# Designing a nanobody against a DUF5659 domain-containing protein

The target is a DUF5659 domain-containing protein from Bacteria candidate phyla.

Target sequence: MTITMKQQELNTDYYLTSDLAIATALSLWQPIEEINKSNPRKAVFVFKKNKQLNELVEAYFRNELTVSPQTYFNQLRTIKSRLYSEDQT

Starting nanobody, numbered sequentially: EVQLQASGGGLVQPGGSLRLSCAASGITVGDYIMSWYRQAPGKQREVVATILFSGSTRYQDSVEGRFTISRDMAKNTVYLQMNSLKPEDTAVYFCNAYRDSDGIEDYWGQGTQVTVSS

In silico complex, binder last:
């Protein structure tokens, strides 16, 4: 029996995004649980949801999240290096 | 259509073991975050164990070391091996398949009852 879940019953334990910008920002506070590269054109970043992660996502989309430019740039560089090194092709 | 069929529940004494199975059709389990949830009477549904896209596993603190989530890609099935069962593990257990690729896909199976009682 397949059950279609209501919106409020969606799995809330993980936040998935393919957006490198928000993934970089979130990773300054919360670890990336894994990067799914099964689609070679579209890496998916997996984060464990918690109260802080939810607040960061909301702040990001309200354009209210602030970060140090050097810290953000260094993290972005690290994540890009991880993405391209793991692809190897 | 997507189907997740959970089975393997039952009545077991404290300290005993059970193995839950979640047979999937209409999806490939390796393409989803697969989880086991449980819901005890009067409590909110809670995640117990998760297997991520890579095969990496995550556990609720209260079950870590006692429960093991695994998947068999050939059988398209996810398992929950439950050892050293305690009365507080008594609940209905549900399996879940989740991903957000081109929109949210959030599938649930029917529950299977696990009762730990002497």
């Amino acid at each position: 029996m397949t059950i279609t879940m209501k919106q409020q019953e969606l799995n809330t334990d993980y936040y998935l995004t393919s957006d490198l910008a928000i993934a970089t920002a979130l990773s300054l506070w919360q670890p990336i649980e894994e990067i799914n590269k099964s689609n070679p054109r579209k890496a998916v970043f997996v984060f464990k949801k918690n109260k802080q992660l939810n607040e960061l996502v909301e702040a990001y989309f309200r354009n209210e999240l602030t970060v140090s430019p050097q810290t953000y740039f260094n993290q972005l560089r690290t994540i890009k290096s991880r993405l391209y090194s793991e692809d190897q092709t | 259509e997507v189907q997740l069929q959970a089975s393997g529940g039952g009545l077991v004494q404290p300290g005993g073991s059970l193995r839950l199975s979640c047979a999937a059709s209409g999806i490939t389990v390796g393409d989803y975050i697969m989880s086991w949830y449980r819901q005890a009477p009067g409590k909110q549904r809670e995640v117990v164990a998760t297997i991520l896209f890579s095969g990496s596993t995550r556990y609720q603190d209260s079950v870590e070391g006692r429960f093991t989530i695994s998947r068999d890609m050939a059988k398209n099935t996810v398992y929950l091996q439950m050892n050293s069962l305690k009365p507080e593990d008594t609940a209905v257990y549900f399996c879940n398949a989740y991903r957000d690729s081109d929109g949210i896909e959030d599938y649930w199976g029917q529950g299977t009852q696990v009762t730990v009682s002497s």

All structures and effects on binding described here come from computation, and none has been measured.

## Step 1: F53A, S54N, D106N

In the binder's CDR2, F53 rests against target L16, E34, N36 and V46, and both F53 and S54 hydrogen-bond to E34. In CDR3, D106 bonds to the backbone of target N11.

Predicted binding is far weaker, with no reliable placement of the nanobody. Losing the broad phenyl ring is a plausible cause, though the three swaps cannot be separated.

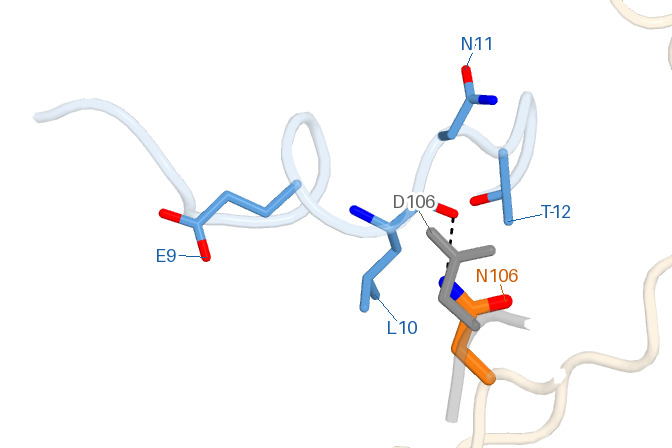
D106N beside target L10, N11 and T12, with the old side chain gray, the new one orange and target residues blue. Throughout, dashed lines are the polar contacts of just the one model drawn; the text follows the consensus of the predictions, so the two can differ.

## Step 2: F53L, R99V

Again from the starting design, leucine replaces the binder's F53 ring, and valine replaces CDR3's R99, which only grazes target L16.

The pair is predicted to diminish binding sharply, and the docking is uncertain. Since R99 makes so little contact, I suspect that leucine, although hydrophobic, cannot cover what the ring does.

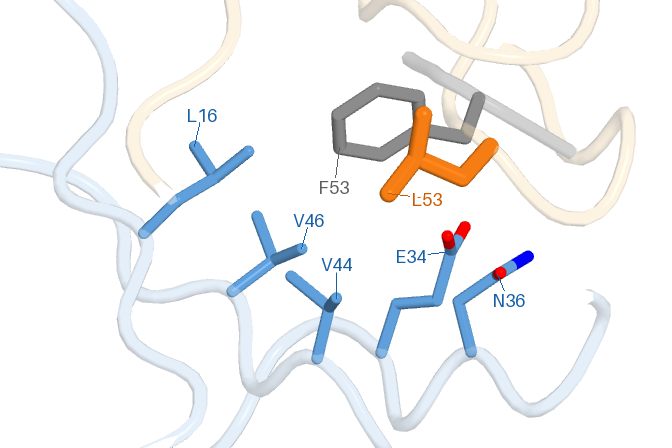
F53L among target L16, E34, N36 and V46.

## Step 3: I33L, S101D, D106N

The binder's I33, in CDR1, lies against target Y14 and L16. S101 makes a backbone hydrogen bond with target K42, and D106 bonds to target N11's backbone.

Predicted binding is stronger, and all three swaps carry forward into the best design so far. L33 keeps both contacts, D101 forms a salt bridge with K42, and N106 just brushes target L10 and T12. Binder Y37 loses its bond to target D13, and binder I104 leaves L10. The new charge pair may outweigh these losses, but it is not tested alone.

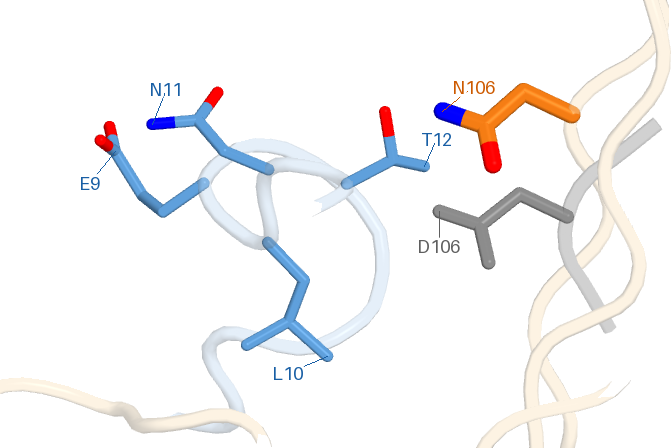
D106N next to target E9, L10, N11 and T12.

## Step 4: S54K, D102Q

Binder S54 holds target E34 through both backbone and side-chain hydrogen bonds. D102, in CDR3, has a salt bridge with target K42.

The predicted effect is negative, and the nanobody shifts. K54 keeps the backbone bond, leans on E34, bonds to target I35's backbone and pairs with target E86. Q102 hardly reaches K42, though binder D101 gains a backbone bond there. The new contacts apparently do not repay the lost serine bond and aspartate charge.

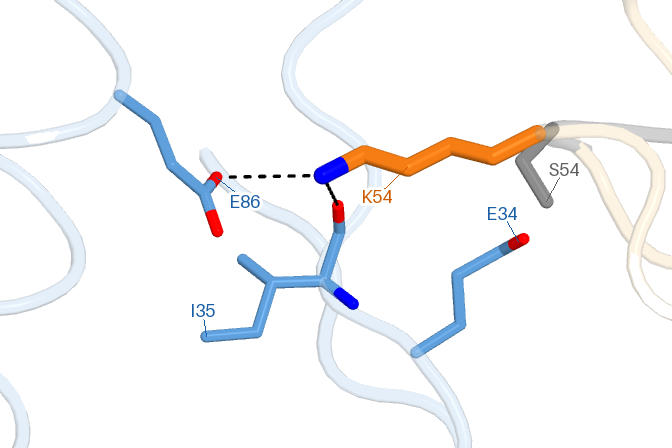
S54K with target E34, I35 and E86.

## Step 5: L52V, D100R, D102N

The binder's L52, in CDR2, contacts target Y14 and E34. D100 touches target L16, and D102 pairs with target K42.

Predicted binding is much weaker than for the best design so far, and no dependable complex emerges. Removing two acids and adding an arginine probably suits the positive K42 poorly, while valine shortens the reach of position 52.

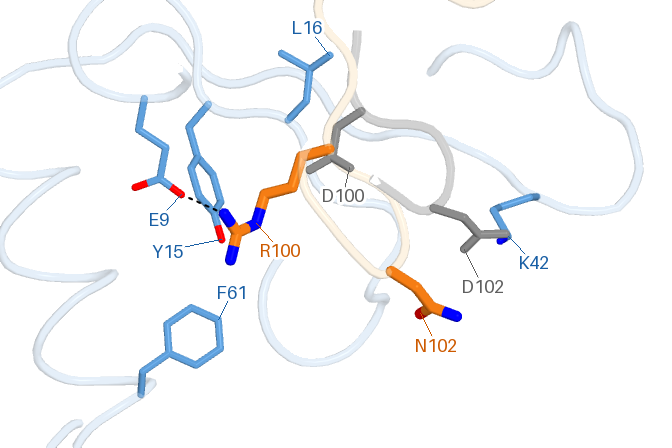
D100R and D102N, shown with target residues including L16 and K42.

## Step 6: F53L, D100F

These swaps take a ring from binder position 53, which touches target L16, E34, N36 and V46, and add one at position 100, beside target L16.

The predicted effect is strongly negative. L53 retains only N36 and the backbone bond to E34. F100 spreads over target L16, T17 and S18, and binder Y37 gains contact with target D13. Extra contact elsewhere seems unable to replace the lost CDR2 packing.

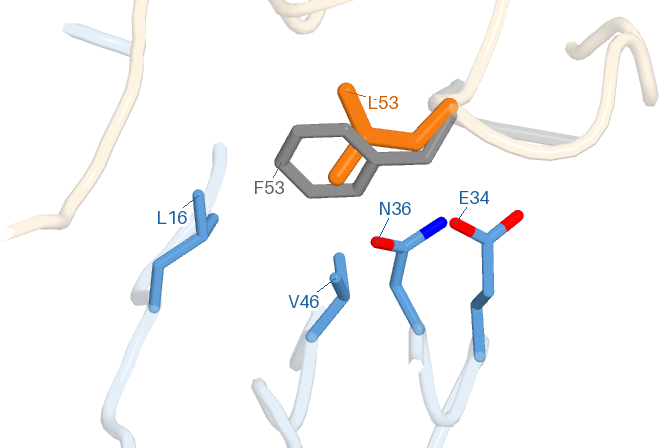
F53L facing target L16, E34, N36 and V46.

## Step 7: L52Y, D102S

Binder L52, against target Y14 and E34, becomes tyrosine. D102, a partner of target K42, becomes serine.

Together they are predicted to diminish binding greatly. Y52 keeps leucine's contacts and also touches and hydrogen-bonds to target E33. Binder Y37 and T50 gain bonds to target D13 and Y14, respectively, while S102 has no lasting contact. The missing salt bridge may matter, but the contacts do not explain so large a drop.

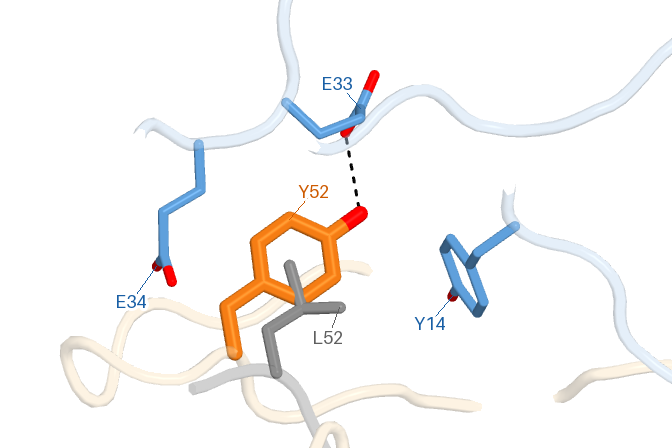
L52Y near target Y14, E33 and E34.

## Step 8: L33I, D100Y

Binder L33, touching target Y14 and L16, returns to isoleucine. D100, against target L16, becomes tyrosine.

Predicted binding is essentially unchanged, so neither swap is kept. I33 adds target V46, Y100 extends to target T17 and S18, and binder Y37 and Y98 gain hydrogen bonds. A ring at 100 appears tolerable, which points to F53L as the likelier problem in step 6.

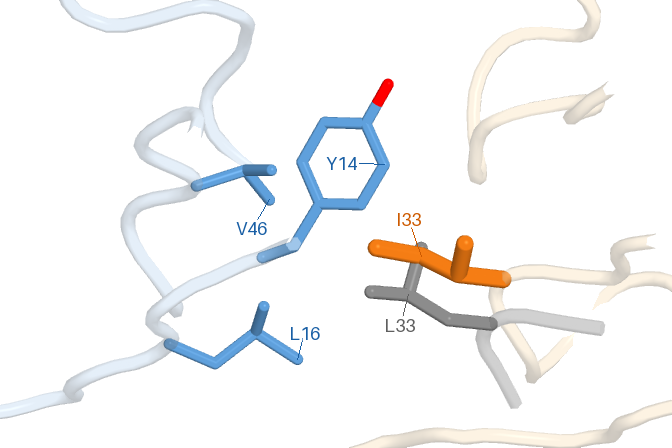
L33I with target Y14, L16 and V46.

## Step 9: L52Y, F53Q

Both swaps fall in the binder's CDR2, where L52 meets target Y14 and E34, and F53 spans target L16, E34, N36 and V46.

Predicted binding is far weaker, and the binder's position is unresolved. Polar, flexible glutamine is probably a poor substitute for a flat ring over leucine and valine, and the tyrosine may add to the cost.

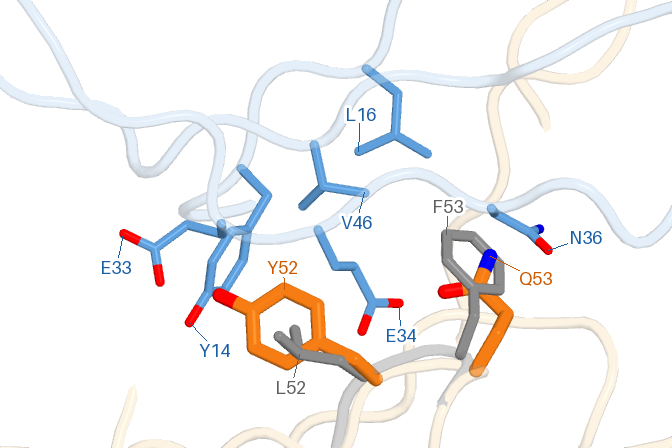
F53Q and L52Y, overlaid on the earlier design's pose, near target Y14, L16, E34 and V46.

## Step 10: F53L, S54E, D101Y

Binder F53 and S54 both hydrogen-bond to target E34, with the ring also reaching target L16, N36 and V46. D101 pairs with target K42.

This combination is predicted to diminish binding severely, leaving no trustworthy arrangement. Beyond the lost ring, glutamate at 54 would likely repel E34. The tyrosine's own effect cannot be read from this.

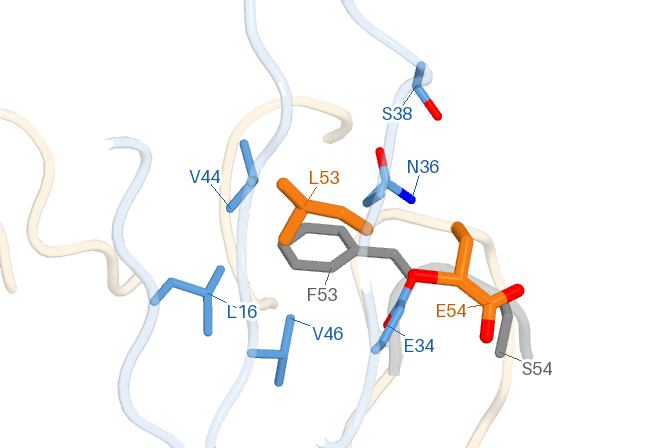
F53L and S54E beside target L16, E34, N36 and V46.

## Step 11: L52R, N96Q

Arginine replaces binder L52, against target Y14 and E34. Glutamine replaces CDR3's N96, which only skims target T12.

The predicted effect is heavily negative, and the model cannot settle on a complex. Although target E33 and E34 are acidic, a long, charged side chain may fit this spot less well than compact leucine.

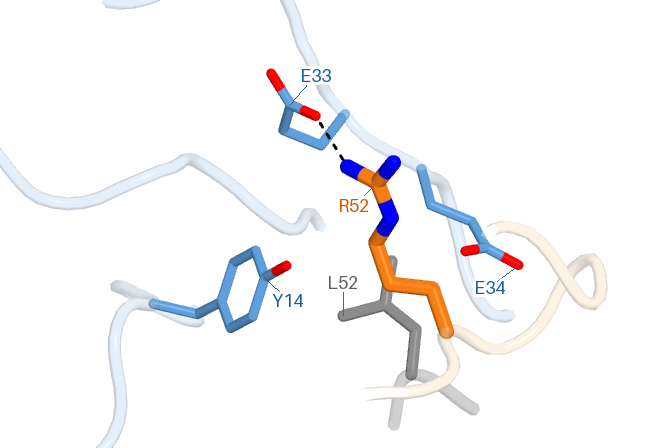
L52R by target Y14, E33 and E34.

## Step 12: L33Y, T50F, L52K

All three binder residues touch target Y14. L33 also reaches target L16, and L52 reaches target E34, while T50 is a small CDR2 residue.

Predicted binding is much weaker, without a credible docking. Two new rings and a lysine could well overcrowd the space around Y14.

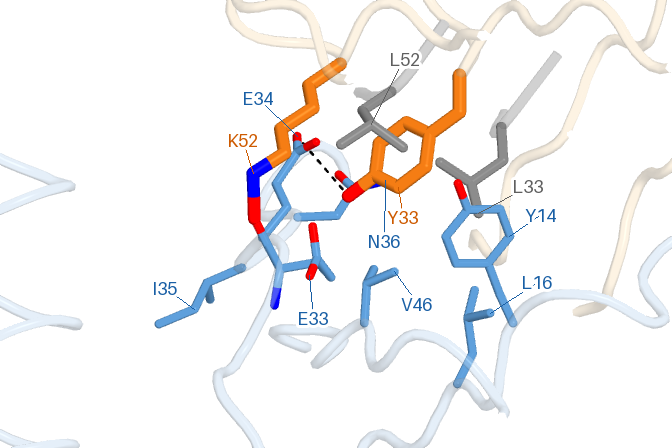
L33Y and L52K around target Y14, L16, E33 and E34.

## Step 13: L52F, D100T

Binder L52, on target Y14 and E34, grows to phenylalanine. D100, on target L16, becomes threonine.

The swaps are predicted to diminish binding. F52 adds target E33 and V46, and T100 still touches L16. Binder T50 and S56 gain hydrogen bonds, but binder L33 trades L16 for V46 and F53 loses its packing against E34. The larger ring may be disturbing its neighbours.

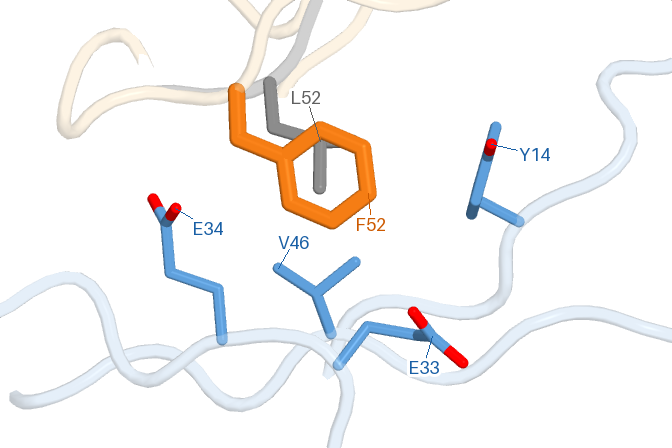
L52F among target Y14, E33, E34 and V46.

## Step 14: T50W, Y98N, D102W

Binder T50 touches target Y14, CDR3's Y98 lies over target T12 and L16, and D102 pairs with target K42.

The predicted effect is strongly negative, and the binding mode is uncertain. Crowding at Y14, less hydrophobic cover for L16 and a lost charge pair could each contribute.

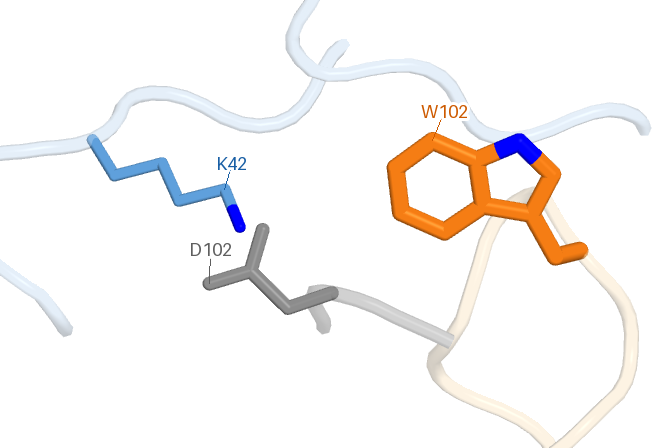
D102W near target K42, with the variant overlaid on the earlier design's pose.

## Step 15: Y98L, D101Y

Leucine replaces binder Y98, over target T12 and L16. Tyrosine replaces D101, which forms a salt bridge with target K42.

The pair is predicted to boost binding and joins the best design so far. L98 keeps both contacts. Y101 rests on target N39 and makes backbone hydrogen bonds with N39 and K42. Binder D100 now pairs with K42 and touches target V44, while D102 loses its salt bridge. Binder T50 gains a bond to target Y14, L52 leaves Y14, and L33 leaves L16.

CDR3 seems to find a better fit while still offering K42 an acid, though neither swap can claim the gain alone.

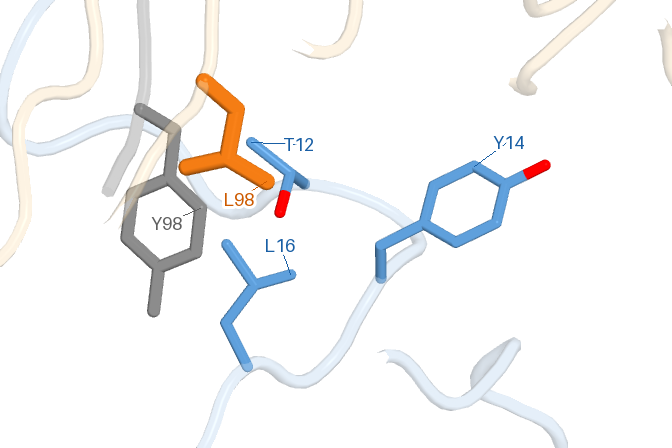
Y98L with target T12, Y14 and L16.

## Step 16: F53L, L98V

Binder F53 now lies against target E34, N36 and V46, and L98 against target T12 and L16. Both become smaller.

Predicted binding is far weaker. L53 again keeps just N36 and the backbone bond to E34, while V98 retains its contacts. Binder L52 regains target Y14, but T50 loses its bond there, and D100 loses target K42 and V44. Shrinking these side chains appears to loosen both loops.

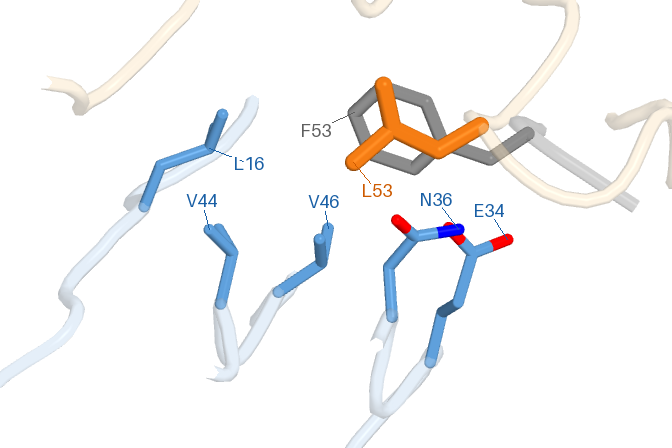
F53L alongside target E34, N36, V44 and V46.

## Step 17: L52Y, F53Q, N106H

Binder L52 touches target E34, F53 covers target E34, N36 and V46, and N106 hydrogen-bonds to target L10's backbone.

The trio is predicted to diminish binding markedly, and no convincing complex forms. The same CDR2 pair fared similarly in step 9, so the histidine need not be responsible.

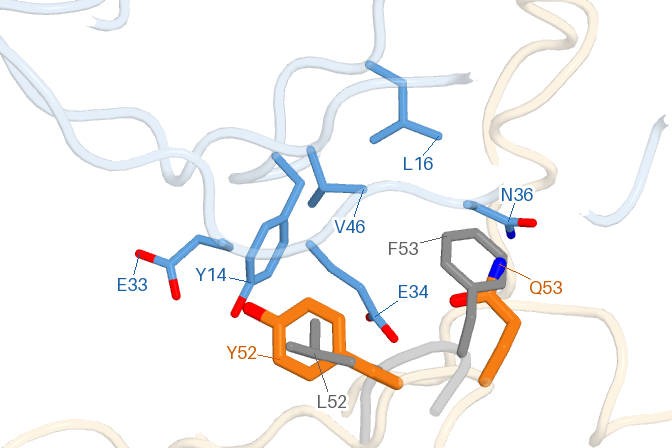
F53Q and L52Y, superimposed on the earlier design's pose, beside target Y14, E34, N36 and V46.

## Step 18: L33F, F53M, Y107F

Binder L33 touches target Y14, and F53 covers target E34, N36 and V46. Y107, in CDR3, makes no consistent contact.

Predicted binding is much weaker. M53 touches only N36, while F33 leaves Y14 for E34, N36 and V46. Binder I104 replaces D100 against target L16, and F107 stays clear. A ring arriving from CDR1 apparently cannot stand in for F53.

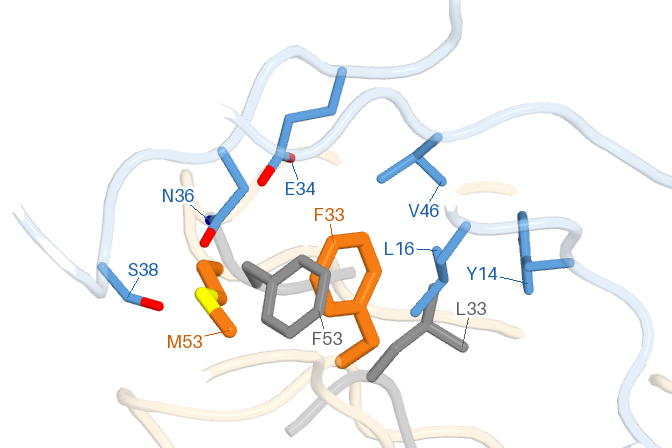
F53M and L33F near target Y14, E34, N36 and V46.

## The final design and what the predictions favor

The best design overall comes from step 15 and carries I33L, Y98L, S101Y and D106N relative to the start. Its predicted binding is far stronger than the starting nanobody's, and its interface is modelled with confidence.

Final sequence: EVQLQASGGGLVQPGGSLRLSCAASGITVGDYLMSWYRQAPGKQREVVATILFSGSTRYQDSVEGRFTISRDMAKNTVYLQMNSLKPEDTAVYFCNALRDYDGIENYWGQGTQVTVSS

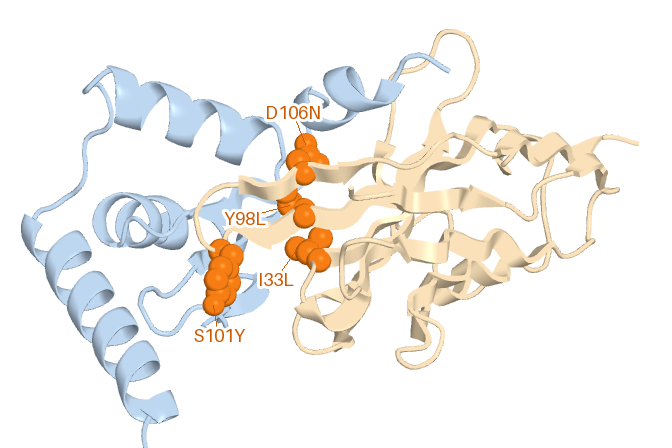
The final complex, with the target pale blue, the binder pale orange and side chains that differ from the start as orange spheres.

The predictions favor keeping CDR2 intact: phenylalanine at 53 over target E34, N36 and V46, leucine at 52, serine at 54 bonding to E34, and R58 pairing with target E33. Every variant that changes 52 or 53 has weaker predicted binding, although always alongside other swaps. Against target Y14, they favor a small hydroxyl side chain at binder position 50 and leucine or isoleucine at 33.

In CDR3, they favor leucine at 98 over target T12 and L16, together with tyrosine at 101 against target N39 and an aspartate within reach of target K42, finally D100. Binder N106 and framework residues Y37, R45, V47 and W108 hold the target's stretch from Q7 to D13.

The predictions argue against losing the F53 ring, crowding target Y14 with aromatics, putting charges at binder positions 52 or 54, and stripping CDR3 of its acids. Extra contacts alone are a poor guide, since several variants gain them with no rise in predicted binding.